# Shaping a nanobody against a PadR-family regulator

A methionine in a loop of the target lies against four side chains of the starting nanobody, with charged helix residues and a strand nearby. The target is a transcription regulator PadR N-terminal domain-containing protein from Bacillota. All structures and binding outcomes described here are computed, not measured.

Target sequence: MTDKDTPLTEAVYYILLALRKPNHGYGIIQEVERLTGGRVMLGAGTLYGAIQTLEKKMWIEIYSVDTASRKKKEYVITDRGRAAFEAERARLKELLRNAELMEELE

Starting nanobody: QVQLVESGGGLVQVGGSLRLSCVVSGSNFEYYGVGWYRQAPGKRREMVADINSQDNTVYAGSVKGRFTISRDNAKKTSYLQMNNVKPEDTGVYYCRLNSAPDYWGQGTQVTVSS

Numbering is sequential along each chain and follows no antibody scheme. The methionine is target Met58, met by Asp50, Asn52, Asn56 and Val58 of CDR2, the binder's second recognition loop. Binder Tyr31 and Tyr32 in CDR1 and Ala100 in CDR3 rest on target Val65, Ile62 and Tyr63, respectively. Each mutant is made from, and compared with, the best design so far, called the reference.

## N52D

Q: What happens when N52D turns a neutral CDR2 amide into an acid?

A: Predicted binding is reduced. Binder Asn52 hydrogen-bonds to the backbone of target Glu55 and leans on target Met58, whereas the mutant has no reliable placement. Aspartate's side chain cannot donate a hydrogen bond, which may be the problem.

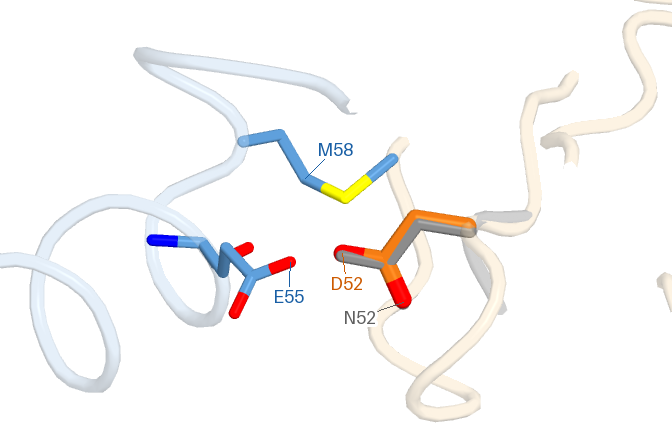
N52D laid onto the reference pose, with the old side chain gray, the new one orange, and target Glu55 and Met58 blue. Each close-up shows one of several predicted models, with close polar atoms joined by dashes; the discussion ignores those that don't recur across predictions.

## D50E

Q: D50E lengthens a CDR2 acid by one carbon. Does that matter?

A: The mutant comes out ahead in the prediction and becomes the reference. Binder Asp50 lies against the nonpolar target Met58, while Glu50 forms a salt bridge with target Arg80. The extra reach probably lets the charge find a partner.

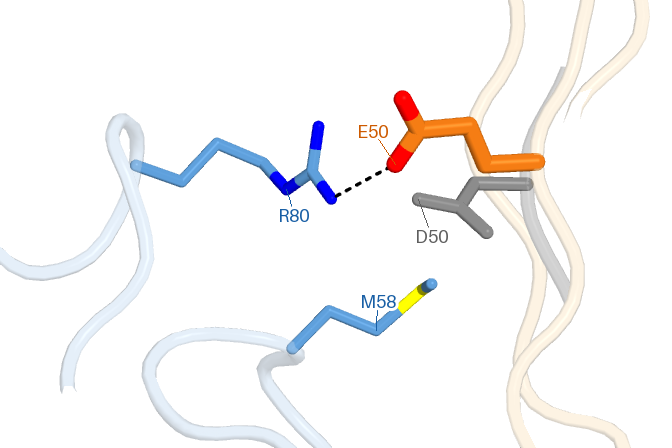
D50E with target Met58 and Arg80.

## S53G

Q: How does the design fare when S53G removes a small CDR2 side chain?

A: Predicted binding is improved, and the swap is carried forward. Binder Ser53 only grazes target Glu55 and Ile62, and Gly53 makes no lasting contact, but binder Tyr31 gains packing against target Lys73. Glycine's backbone freedom may let the loops settle differently.

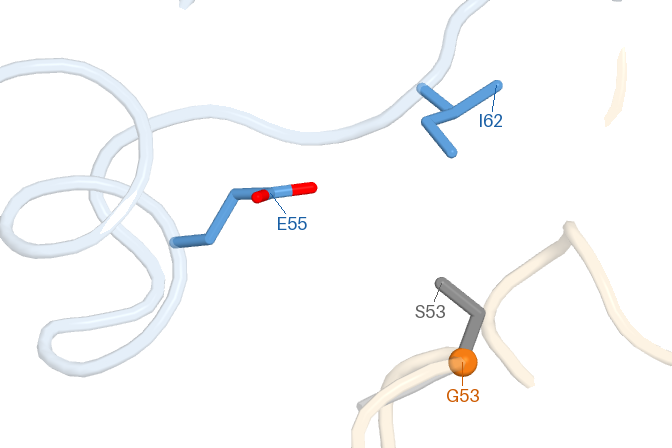
S53G with target Glu55 and Ile62.

## N56Y

Q: What does an aromatic ring do in CDR2 when introduced by N56Y?

A: It reduces predicted binding, so Asn56 stays. The asparagine touches target Lys56 and Met58, but tyrosine keeps only Lys56. Binder Tyr32 also loses its contact with target Ser64 and its hydrogen bond to the backbone of target Val65, suggesting that the ring shifts the binder.

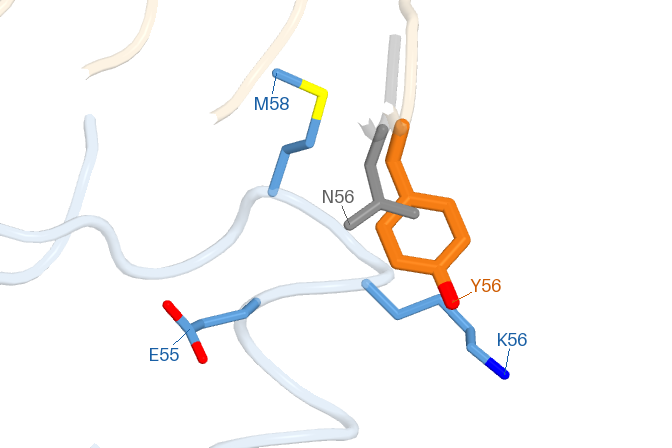
N56Y with target Glu55, Lys56 and Met58.

## I51M

Q: I51M trades a branched hydrophobic residue in CDR2 for an unbranched one. What follows?

A: This mutant falls far behind in the prediction. Binder Ile51 hardly reaches target Met58, yet with methionine the complex cannot be modelled with confidence. So slight a contact does not explain the loss; isoleucine may instead support the loop's shape.

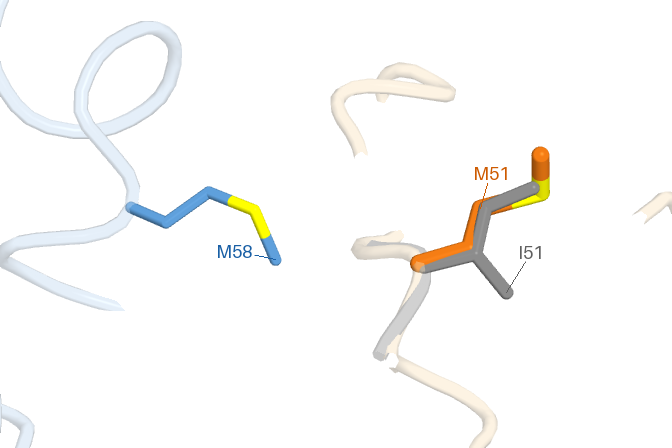
I51M with target Met58.

## Y31L

Q: With Y31L, how does leucine compare with tyrosine in CDR1?

A: Leucine comes out behind in the prediction. Binder Tyr31 rests on target Val65 and Lys73 and hydrogen-bonds to target Lys71, while Leu31 retains only Val65. Binder Tyr32 again loses its hold on target Ser64 and Val65, so the two tyrosines may work together.

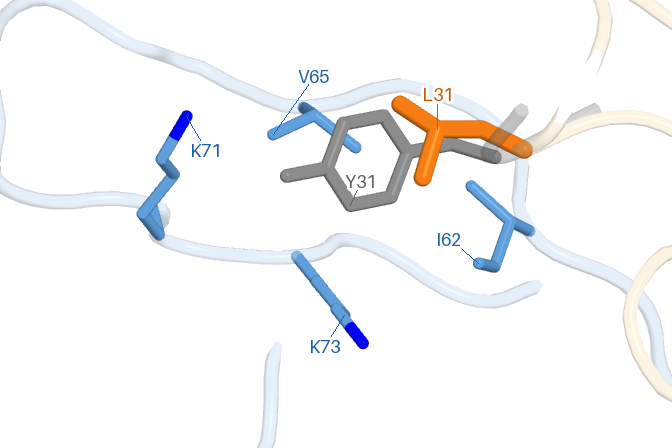
Y31L with target Ile62, Val65, Lys71 and Lys73.

## N52G

Q: What if N52G places a second glycine beside binder Gly53?

A: Predicted binding is greatly reduced. The side chain that meets the backbone of target Glu55 and touches target Met58 is gone, and no dependable binding arrangement emerges. Taken with N52D, this suggests that the position needs both the amide's shape and its hydrogen-bond donor.

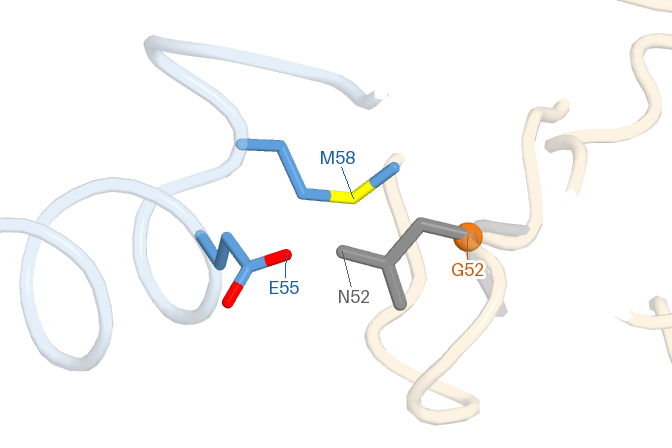
N52G laid onto the reference pose, with target Glu55 and Met58.

## N98R

Q: N98R puts a long, positive side chain in CDR3. How does it fare?

A: It comes out ahead in the prediction and joins D50E and S53G in the reference. Binder Asn98 merely brushes target Glu61 and Ile62, whereas Arg98 forms a salt bridge with Glu61. Arginine seems to supply both the length and the charge that suit this strand residue.

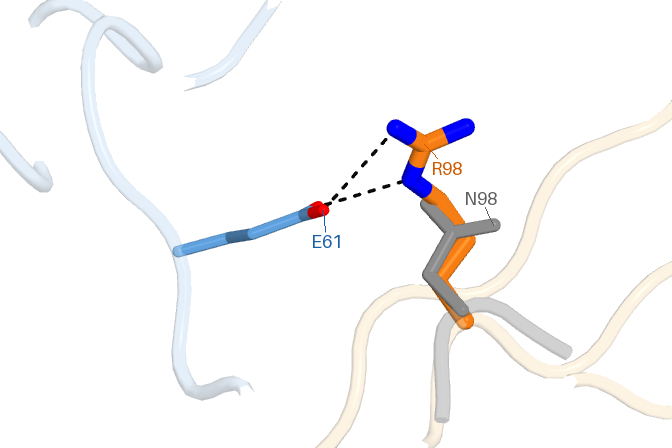
N98R with target Glu61.

## V58W

Q: What comes of V58W, which replaces a small CDR2 residue with the largest one?

A: Predicted binding is essentially unchanged, and the reference keeps valine. Binder Val58 contacts target Met58 and Arg80, and tryptophan contacts only Arg80. Binder Glu50 now touches target Met58 but also sits near the like charge of target Glu61, so gains and losses may cancel.

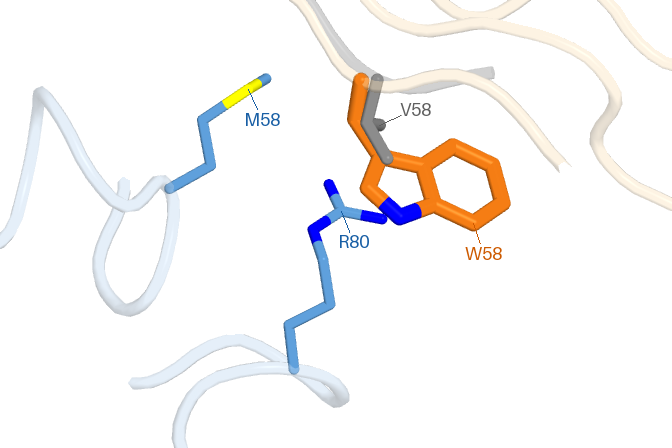
V58W with target Met58 and Arg80.

## N56S

Q: Does a smaller polar residue in CDR2, by way of N56S, make a difference?

A: The mutant comes out about level in the prediction and is not kept. Like Asn56, binder Ser56 lies against target Lys56 and Met58, and it adds a hydrogen bond to that lysine's backbone. A new bond need not be a net gain, perhaps because both partners give up bonds to water.

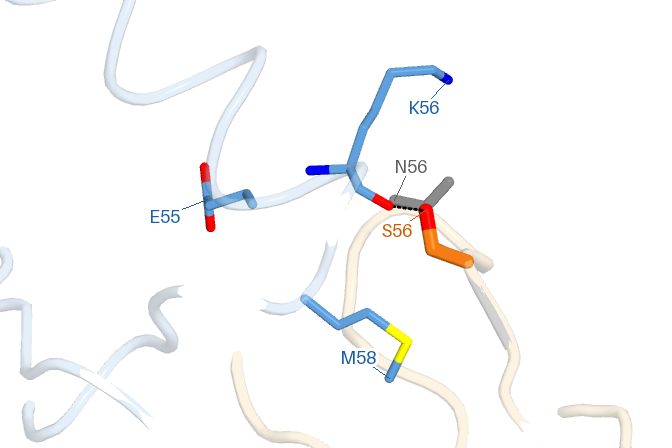
N56S with target Glu55, Lys56 and Met58.

## Y32T

Q: Y32T keeps a hydroxyl in CDR1 on a shorter side chain. What is the result?

A: Predicted binding is sharply reduced. Binder Tyr32 lies across target Ile62 and Ser64 and hydrogen-bonds to the backbone of target Val65. Threonine holds no stable contact, probably because it cannot reach the strand.

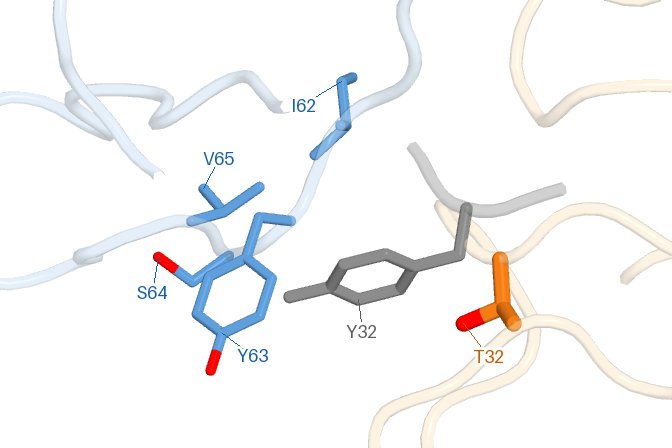
Y32T with target Ile62, Tyr63, Ser64 and Val65.

## R98W

Q: How does a broad ring compare with a charge in CDR3, as in R98W?

A: The ring comes out far behind in the prediction. Binder Trp98 still touches target Glu61, but the salt bridge made by Arg98 is lost. With arginine ahead of both asparagine and tryptophan, charge pairing appears to count for more than contact alone.

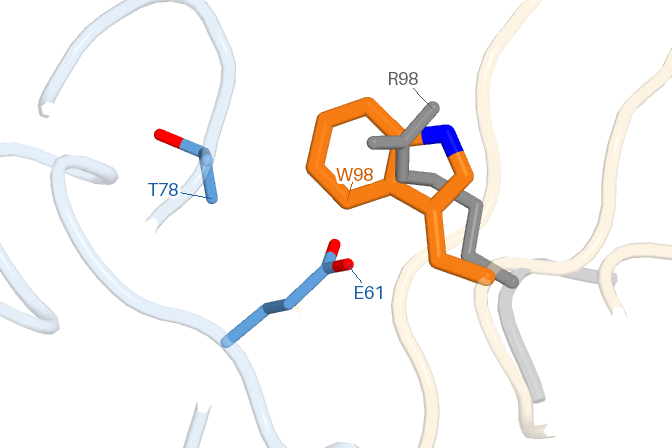
R98W with target Glu61 and Thr78.

## Y32N

Q: What happens when Y32N offers the target's strand an amide from CDR1?

A: Predicted binding is reduced by a wide margin. Binder Asn32 keeps neither tyrosine's packing on target Ile62 and Ser64 nor its bond to target Val65. As with threonine, a polar group seems of little use without the ring's reach and surface.

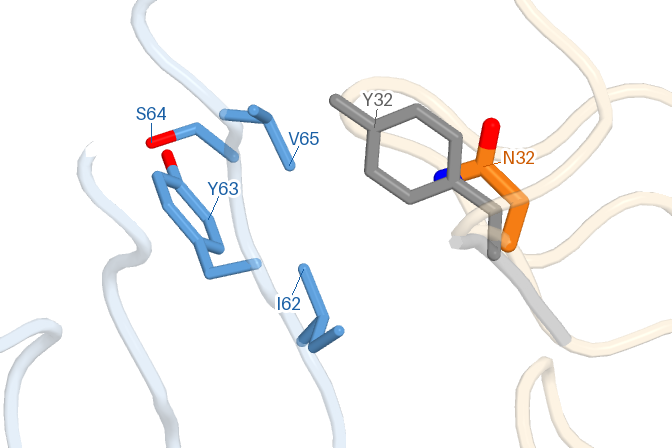
Y32N with target Ile62, Tyr63, Ser64 and Val65.

## Y31G

Q: Y31G brings glycine's flexibility to CDR1. Where does this mutant land?

A: It lands far behind in the prediction. In the current reference, binder Tyr31 spans target Ile62, Val65 and Lys73, while Gly31 only skims Ile62. Leucine's smaller setback, though against an earlier reference, fits the idea that side-chain surface matters here.

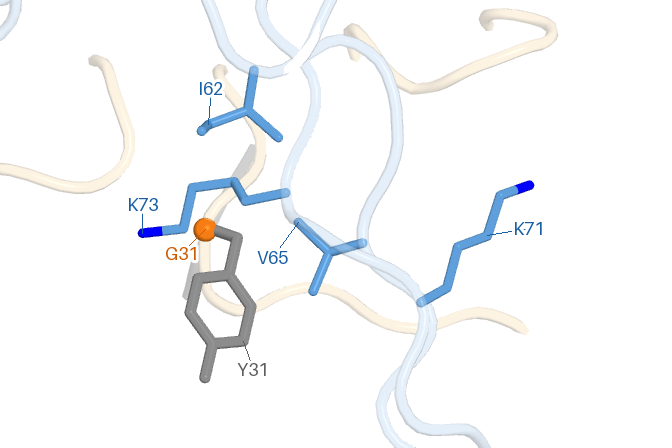
Y31G with target Ile62, Val65, Lys71 and Lys73.

## V58L

Q: What is the effect of one more carbon in CDR2, through V58L?

A: Predicted binding is about unchanged, so Val58 remains. Binder Leu58 keeps valine's contact with target Arg80 and gives up the one with target Met58. Tryptophan does the same, which suggests that this position's contact with the methionine is dispensable.

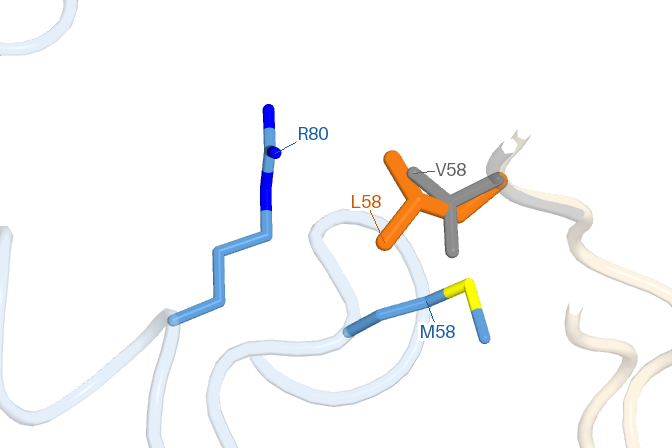
V58L with target Met58 and Arg80.

## A100L

Q: A100L enlarges a hydrophobic CDR3 residue that faces a target ring. How does that turn out?

A: Predicted binding is strongly reduced. Binder Ala100 and Leu100 both sit against target Tyr63, so the contacts leave the result unexplained. One possibility is that the space suits only a small side chain.

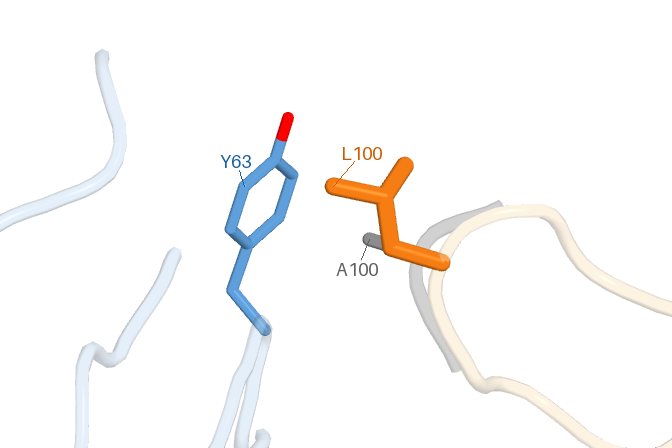
A100L with target Tyr63.

## E50G

Q: How does the design respond when E50G replaces a CDR2 acid with glycine?

A: The mutant comes out far behind in the prediction. The salt bridge from binder Glu50 to target Arg80 is removed, and the binder's position becomes uncertain. Glutamate leads both aspartate and glycine, consistent with a need for an acid long enough to reach the arginine.

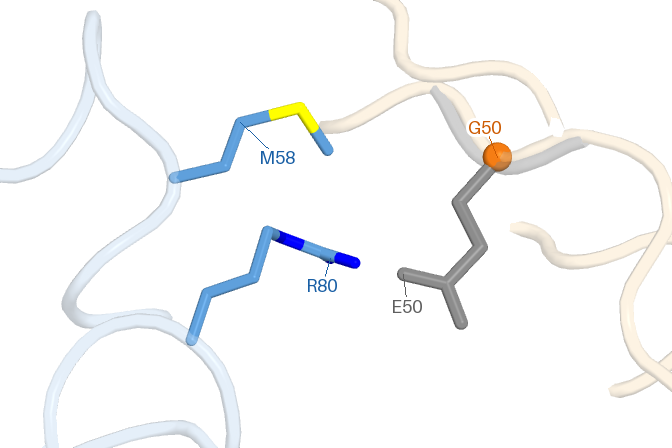
E50G laid onto the reference pose, with target Met58 and Arg80.

## The design with D50E, S53G and N98R

The best design carries these three swaps. Its predicted binding is greatly improved over the start, and its interface is modelled with moderate confidence.

Final nanobody: QVQLVESGGGLVQVGGSLRLSCVVSGSNFEYYGVGWYRQAPGKRREMVAEINGQDNTVYAGSVKGRFTISRDNAKKTSYLQMNNVKPEDTGVYYCRLRSAPDYWGQGTQVTVSS

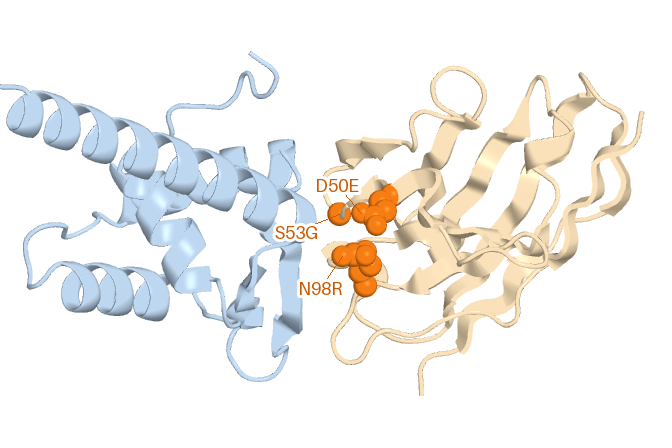
The whole final complex, with the target pale blue, the binder pale orange, and side chains that differ from the start as orange spheres.

## What this target wants from a binder

The predictions favor two long, charged side chains: binder Glu50 opposite target Arg80, and binder Arg98 opposite target Glu61. They also favor tyrosines at binder positions 31 and 32, which together cover target Ile62, Ser64, Val65 and Lys73, with Tyr32 bonding to the strand's backbone.

Around target Met58, they favor binder Asn52 for its bond to the backbone of target Glu55, flanked by Ile51 and Gly53, whose effects are probably indirect. Binder position 56 accepts asparagine or serine, and position 58 accepts valine, leucine or tryptophan.

On the binder, the predictions argue against shrinking either tyrosine, removing either salt bridge, replacing Asn52 with aspartate or glycine, putting methionine at 51, and adding bulk at 56 or 100.